Side-chain changes in a nanobody against a YgiT-type zinc finger protein

The surface covered by the binder comprised a cysteine-bearing loop near the target's amino terminus, neighboring strands with both greasy and polar side chains, and part of a helix. The target was a YgiT-type zinc finger domain-containing protein from Lentisphaerota, and the binder was a 123-residue nanobody, numbered sequentially here rather than by an antibody scheme.

Target sequence: MICDNCGKNRAFKRKMTHSYGKGKNLVLIENIPVIDCPDCGEQVLTSDTLKEIENIRKGGDKQLKQRFIPVAQFA

Starting nanobody: QVQLQESGGGLVQAGGSLRLSCAASERISSFAKIGWFRQAPGREREFLAQIRLSTGSTYYAESVKDRTTISRDNAKNTVYLEMNNLNADDTGIYFCAAYQYLPGGWNIKVAYWGQGTQVTVSS

Folding the sequences together gives this model.
């Protein structure tokens, strides 16, 4: 698809994982749809996708899947 | 919530010019960039021009760069598109889009789109 930043026909849809919050309040959101251009590095999501992320962060459903995640910290 | 409203469309004679406005609901300096696009029936949306709001740097699609100007007015929260020497192929719906960086530092932008304004070029 055409990239909105560089105009080349190299952009493609992909899924990403993004984290929100800190420490014990960290939430991972998987399968976020983004448009990615490998030529210029532009990454864009729609405002509808952002609204869905905000609804998730506001606690629309308390049945979030739980996982144990190893954490490493630099000093 | 970011809202964009295009205006200035309508009927234009071939060989004429257009000047479109994109009014934003917040200060345009808060966006990374604003761009103009158009869509003819049955075709994919086509990039025309963009302006980076921190620097004022502009970028144009090769097909229209010799007759197109994008500009801004920070006081009016508005970005403009001027295009000269119009022809029938310029008929379509013209959209502006504003891009904000997503908080969290991953260099990802959120695109907000206006509803579009119709431009019709007649002979």
């Amino acid at each position: 698809m055409i990239c909105d930043n560089c105009g080349k026909n190299r952009a493609f849809k992909r899924k990403m994982t993004h984290s929100y919050g800190k420490g014990k309040n960290l939430v991972l959101i998987e399968n976020i749809p983004v448009i990615d251009c490998p030529d210029c590095g532009e990454q864009v999501l729609t405002s509808d996708t952002l609204k869905e992320i905000e609804n998730i962060r506001k606690g629309g459903d308390k049945q979030l899947k739980q996982r144990f995640i190893p954490v490493a910290q630099f000093a | 919530q970011v809202q964009l409203q295009e205006s200035g469309g309508g009927l234009v004679q071939a060989g004429g010019s257009l000047r479109l406005s994109c009014a934003a609901s917040e200060r345009i300096s808060s966006f990374a960039k604003i761009g103009w696009f158009r869509q003819a029936p049955g075709r994919e949306r086509e990039f025309l021009a963009q302006i980076r709001l921190s620097t004022g740097s502009t970028y144009y699609a090769e097909s229209v760069k010799d007759r197109t100007t994008i500009s801004r007015d920070n006081a009016k929260n508005t970005v403009y598109l001027e295009m000269n020497n119009l022809n029938a192929d310029d008929t379509g719906i013209y959209f502006c889009a504003a891009y904000q960086y997503l908080p969290g530092g991953w260099n990802i932008k959120v695109a907000y789109w206006g509803q579009g304004t119709q431009v019709t070029v007649s002979s």

All structures and binding changes came from computational predictions, not measurements. Initially, the binder's CDR3 loop paired its backbone with the target strand around Leu45, while CDR1 and CDR2 met the target loop at Asn5 and Cys6. Each step was compared with the reference, the best design up to that point.

The first step put glycine in place of Lys33 in CDR1, histidine in place of Tyr59 in CDR2 and aspartate in place of Ile108 in CDR3. Predicted binding was reduced, and no reliable pose emerged. Lys33 had bonded to the target's Asn5 and Glu42, Tyr59 to its Cys6 backbone, and Ile108 had rested against its Met16, Gln43 and Leu45. Removing a salt bridge and bringing charge to a greasy patch were both plausible costs.

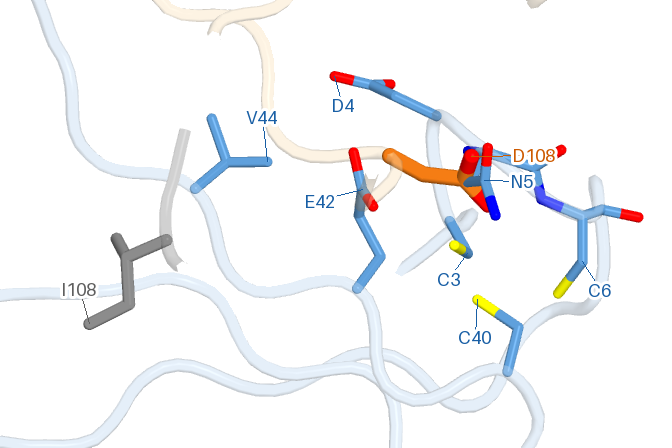
Aspartate in place of Ile108, overlaid on the earlier pose, with the old side chain gray, the new one orange and target residues, including Asp4, Glu42 and Val44, blue. In every panel, a dashed line is a polar contact in that particular model; the text goes by what most predictions agree on, which may be fewer bonds.

With histidine in place of Gln50 in CDR2 and glutamine in place of Ile108, the modelled interaction got weaker. Gln50 had only grazed the target's Asp4 and Asn5. The variant could not be placed with confidence, but a polar amide probably suited Met16 and Leu45 less well than isoleucine had.

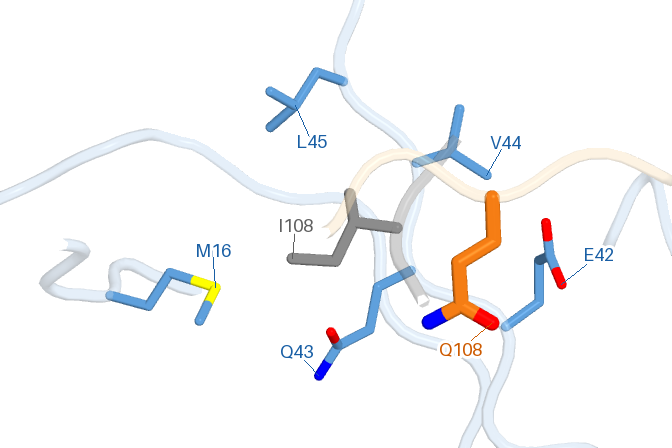
Glutamine in place of Ile108, with target Met16, Gln43 and Leu45.

Phenylalanine in place of Tyr99 in CDR3, with valine in place of Ile108, came out ahead in the prediction. Phe99 gave up the hydroxyl's hydrogen bond to the target's Asp4 but lay against Asp4 and Val44. The smaller Val108 kept isoleucine's partners and added Val44, while the binder's Trp106 gained contact with Leu45. Closer nonpolar packing may have outweighed the lost bond. This design became the reference.

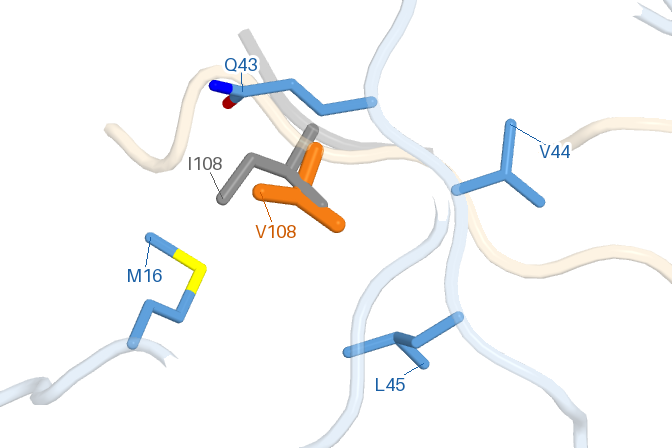
Valine in place of Ile108, with target Met16, Gln43, Val44 and Leu45.

Serine in place of Gly104 in CDR3 and histidine in place of Val108 made binding less likely, by the model, and left the pose uncertain. Gly104 had merely brushed the target's His18. Val108 had nestled beside Met16 and Leu45, where a larger, polar ring may have fitted poorly.

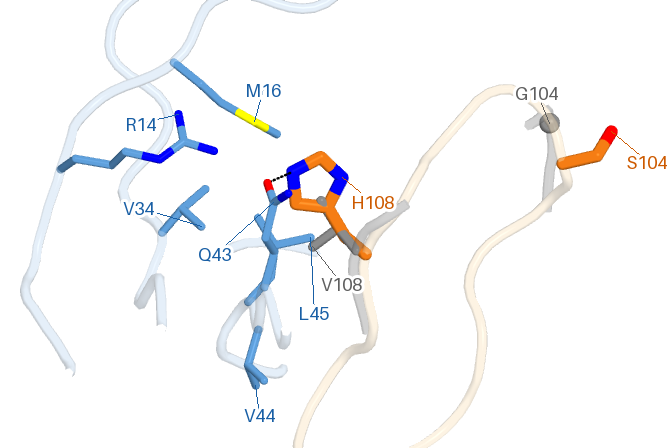
Histidine in place of Val108 and serine in place of Gly104, with target Met16, Gln43 and Leu45.

Next came valine in place of Leu102 and glutamine in place of Tyr112, both in CDR3. The variant was predicted to bind more weakly. Leu102 had touched the target's Leu45 and Leu50, and the Tyr112 ring had covered Ser47 in the helix. Losing that broad ring may have mattered, though no dependable structure showed it.

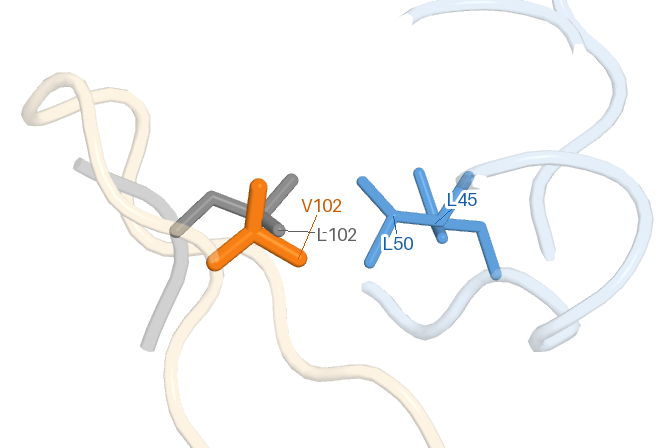
Valine in place of Leu102, with target Leu45 and Leu50.

Alanine in place of Leu102, together with leucine in place of Val108, came out behind in the prediction, without a settled pose. Alanine was perhaps too short to reach the target's Leu45 and Leu50. Leucine preserved the greasy character at 108, but it branches farther from the backbone than valine and may have fitted differently.

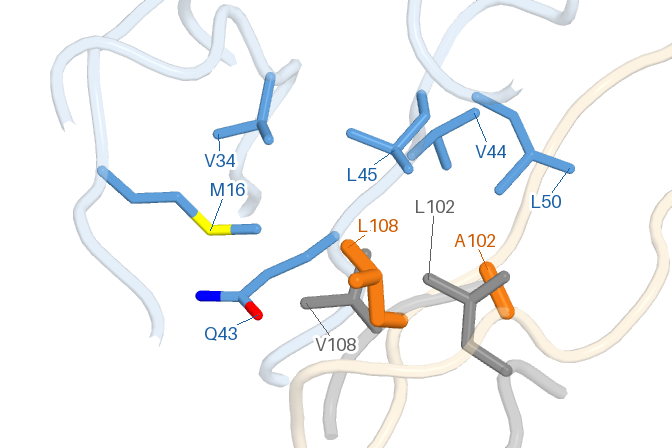
Leucine in place of Val108 and alanine in place of Leu102, with target Met16, Leu45 and Leu50.

Within CDR3, leucine in place of Val108, asparagine in place of Lys109 and histidine in place of Ala111 greatly reduced predicted binding. Lys109 had formed a salt bridge with the target's Glu42, and its backbone and that of Ala111 had bonded to the stretch from Gln43 to Ser47. No trustworthy pose remained. Asparagine could not supply the charge, and histidine may have crowded the paired backbones.

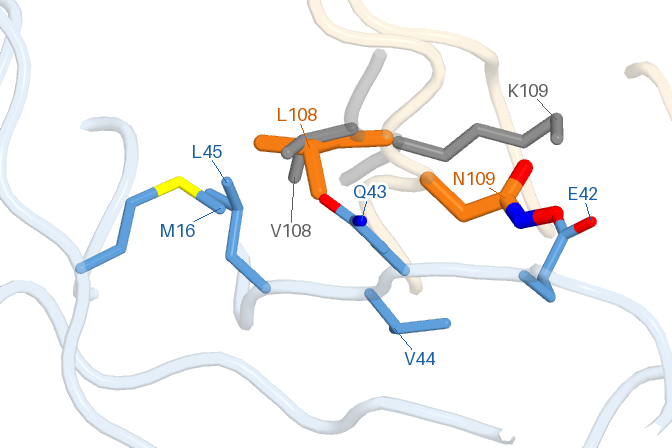
Asparagine in place of Lys109 and leucine in place of Val108, with target Met16, Glu42 and Leu45.

With lysine in place of Phe99 and proline in place of Val108, the modelled interaction got much weaker and its geometry unclear. Lysine removed the ring that had rested on the target's Asp4 and Val44, while proline may have bent CDR3 just where it paired with the target strand.

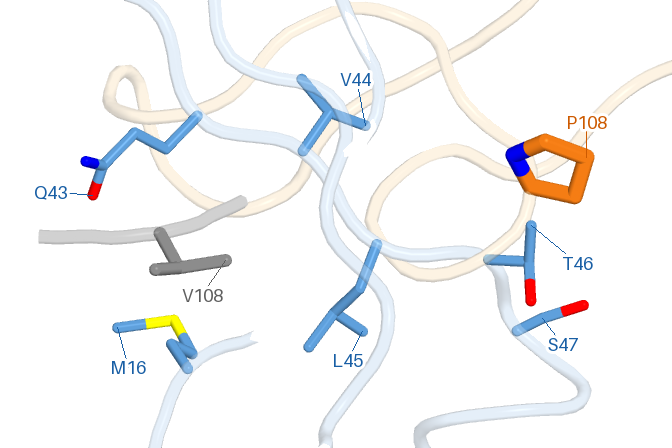
Proline in place of Val108, overlaid on the earlier pose, with target Met16, Gln43, Val44 and Leu45.

Arginine in place of Lys33 and histidine in place of Lys109 greatly improved predicted binding. Arg33 kept lysine's links to the target's Asn5 and Glu42 and added a hydrogen bond to the Asp4 backbone, as its broad guanidinium group allows. His109 exchanged the Glu42 salt bridge for a hydrogen bond and preserved the backbone pairing. The binder's Asn107 gained a bond to Gln43, although Leu102, Trp106 and Val108 each lost some packing. Arginine's extra bond was a plausible source of the gain, and both changes entered the reference.

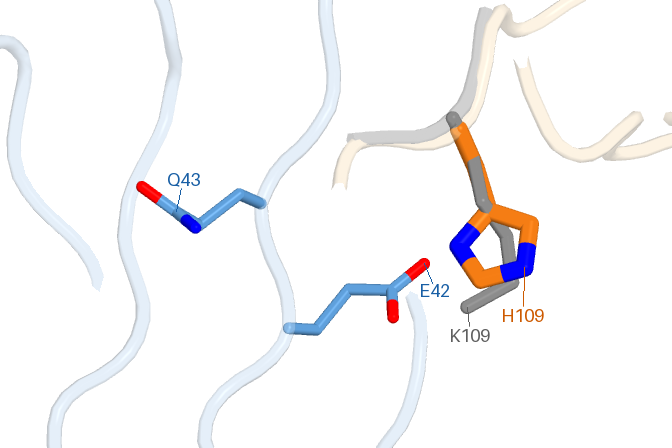
Histidine in place of Lys109, with target Glu42 and Gln43.

A variant with threonine in place of Tyr59, aspartate in place of Ala111 and tryptophan in place of Tyr112 was far less likely to bind, by the model, and had no convincing pose. Threonine probably fell short of the target's Cys6, aspartate brought charge beside the backbone bond to Leu45, and tryptophan added bulk over Ser47.

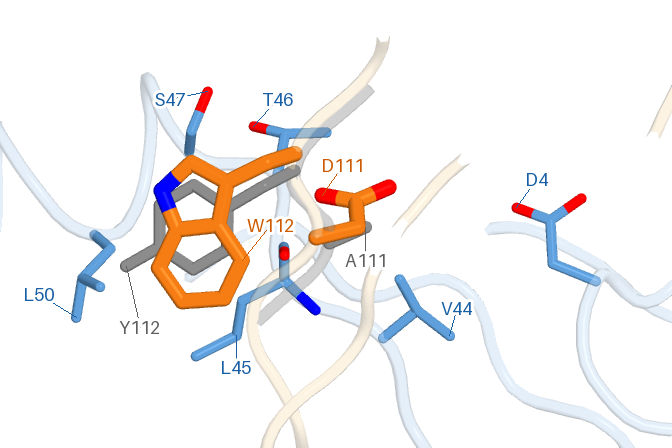
Aspartate in place of Ala111 and tryptophan in place of Tyr112, with target Asp4, Leu45 and Ser47.

Serine in place of Arg33 and valine in place of Phe99 weakened the modelled interaction. Ser33 still bonded to the target's Asn5 but lost Asp4 and Glu42, and Val99 moved from Asp4 and Val44 to Asn5. The binder's Tyr59 left Cys6 and Asn107 left Gln43, while its Phe47 met Cys6 and its Ala111 and Trp113 met Asp4. The interface seemed to have shifted around the shorter side chains without making up the loss.

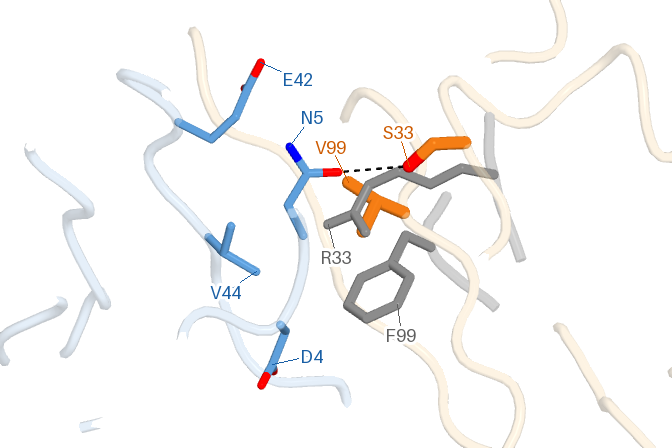
Serine in place of Arg33 and valine in place of Phe99, with target Asp4, Asn5, Glu42 and Val44.

Leucine in place of Arg33, with arginine in place of Val110 in CDR3, fell far behind in the prediction. No firm pose was found, but both changes looked mismatched. Leucine could not hydrogen-bond through its side chain to the target's Asp4, Asn5 or Glu42, and arginine put a charge where Val110 had lain against Leu45, Ser47 and Leu50.

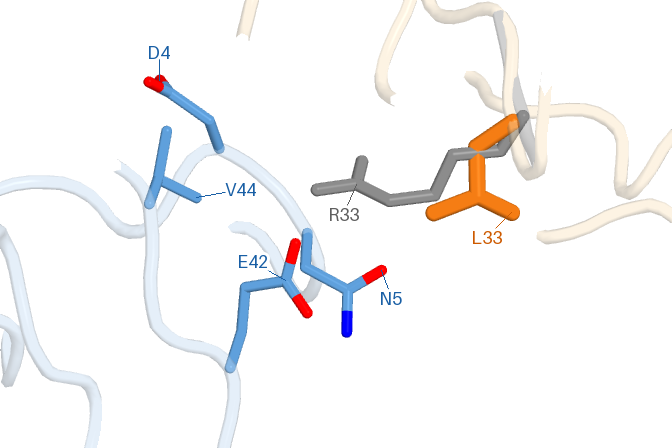
Leucine in place of Arg33, overlaid on the earlier pose, with target Asp4, Asn5 and Glu42.

Phenylalanine in place of Tyr59, valine in place of Leu102 and lysine in place of His109 gave a design predicted to bind more tightly. Phe59 stayed against the target's Cys6 without tyrosine's hydrogen bond. Val102 touched Leu45 as well as Leu50, and Lys109 restored the Glu42 salt bridge. The binder's Trp106 gained packing on Met16 and Leu45, and Val108 on Val44, while the hydrogen bonds from Trp106 to His18 and Asn107 to Gln43 disappeared. This became the reference. Valine at 102 had earlier accompanied a loss, which suggested that the outcome depended on the surrounding changes.

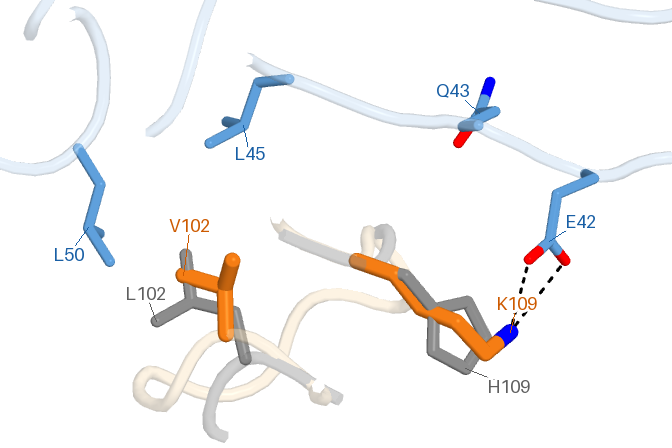
Lysine in place of His109 and valine in place of Leu102, with target Glu42, Gln43, Leu45 and Leu50.

Predicted binding dropped sharply with histidine in place of Arg33, phenylalanine in place of Val102 and glycine in place of Tyr112, and the pose was unresolved. Histidine lacked arginine's reach and dependable charge for the target's Glu42, phenylalanine may have crowded Leu45 and Leu50, and glycine left no side chain to cover Ser47.

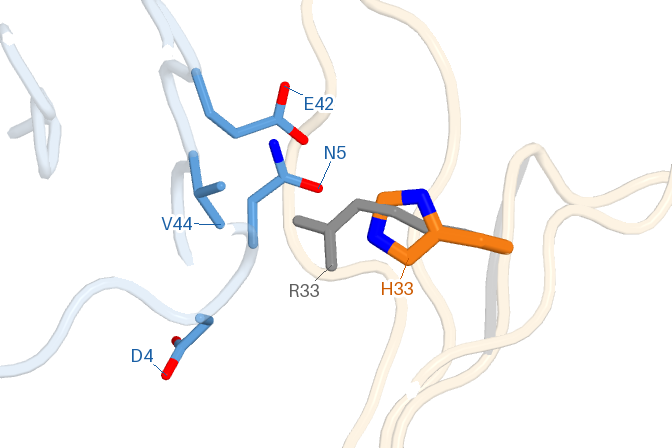
Histidine in place of Arg33, overlaid on the earlier pose, with target Asp4, Asn5 and Glu42.

Tyrosine in place of Phe99 and leucine in place of Gln100, its CDR3 neighbor, made binding much less likely, by the model, with no credible pose. The old contacts did not explain this: Gln100 had no consistent target partner, and tyrosine at 99 had bonded to the target's Asp4 in the starting design.

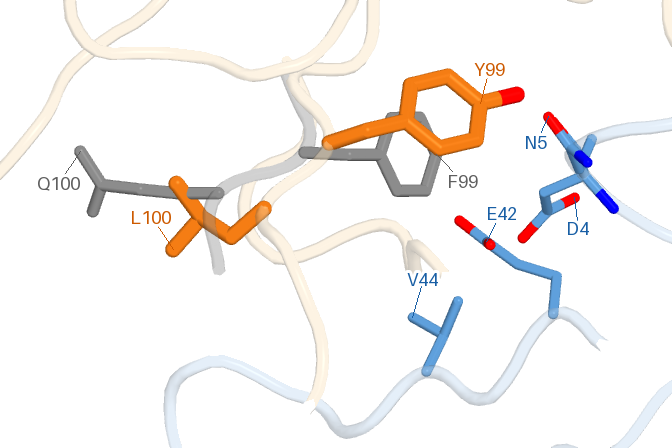
Tyrosine in place of Phe99 and leucine in place of Gln100, overlaid on the earlier pose, with target Asp4 and Val44.

Isoleucine in place of Val108 and proline in place of Ala111 came out far behind in the prediction. Ile108 kept all of valine's partners. Pro111 touched the target's Val44 but lost the backbone bond to Leu45, a likely cost of proline's missing amide hydrogen. The binder's Trp106 traded packing on Met16 for a bond to His18, and Trp113 left Asp4.

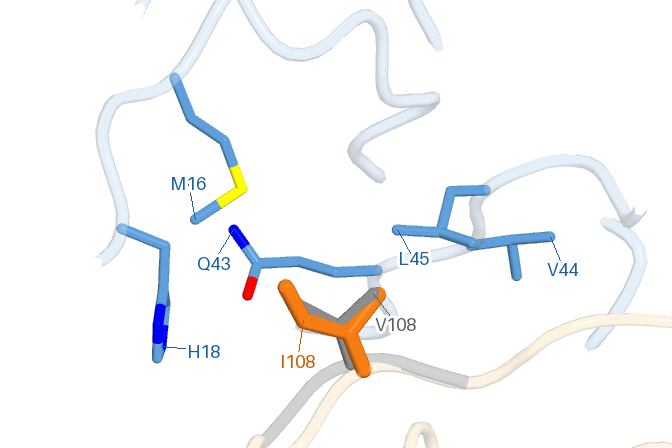
Isoleucine in place of Val108, with target Met16, Gln43, Val44 and Leu45.

With methionine in place of Arg33 and glutamine in place of Phe59, the nanobody was predicted to bind much more weakly. Met33 still touched the target's Asn5 but made none of arginine's bonds to Asp4, Asn5 or Glu42. Gln59 only skimmed Asn5 and Cys6, and the binder's Gln50 lost its bond to Asn5. The hold on the target loop appeared to have loosened.

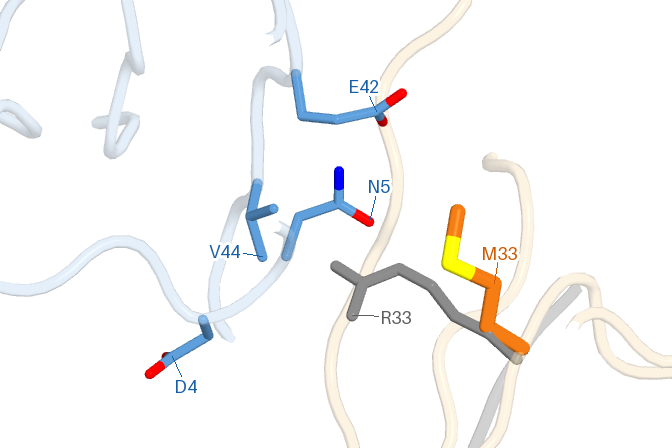
Methionine in place of Arg33, with target Asp4, Asn5 and Glu42.

The best design was therefore the reference from the thirteenth step, which differed from the start by Arg33, Phe59, Phe99, Val102 and Val108. Its predicted binding was greatly improved over the start, and its interface was modelled with confidence.

Final nanobody: QVQLQESGGGLVQAGGSLRLSCAASERISSFARIGWFRQAPGREREFLAQIRLSTGSTFYAESVKDRTTISRDNAKNTVYLEMNNLNADDTGIYFCAAFQYVPGGWNVKVAYWGQGTQVTVSS

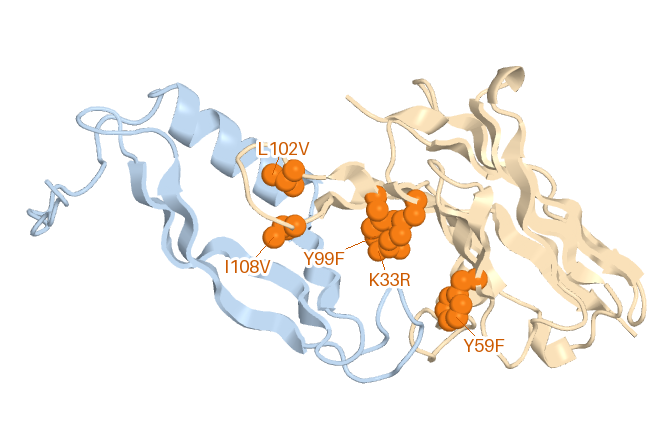
The final complex, with the target pale blue, the binder pale orange and side chains that differ from the start as orange spheres.

Every step combined changes, so preferences at single positions remained inferences. Against the target's Asp4, Asn5 and Glu42, the predictions favored long, positive side chains, arginine at binder position 33 and lysine at 109, although histidine was tolerated at 109. They favored aromatic rings at 59 over Cys6, at 99 over Asp4 and Val44, and tyrosine at 112 over Ser47. On the greasy patch of Met16, Leu45 and Leu50, they favored compact valines at 102, 108 and 110 beside the broad Trp106, with the backbones of Lys109 and Ala111 paired to the target strand. The changes to avoid, by the model, were short or uncharged residues at 33, polar or charged ones at 108 and 110, and proline or added bulk at 108 and 111.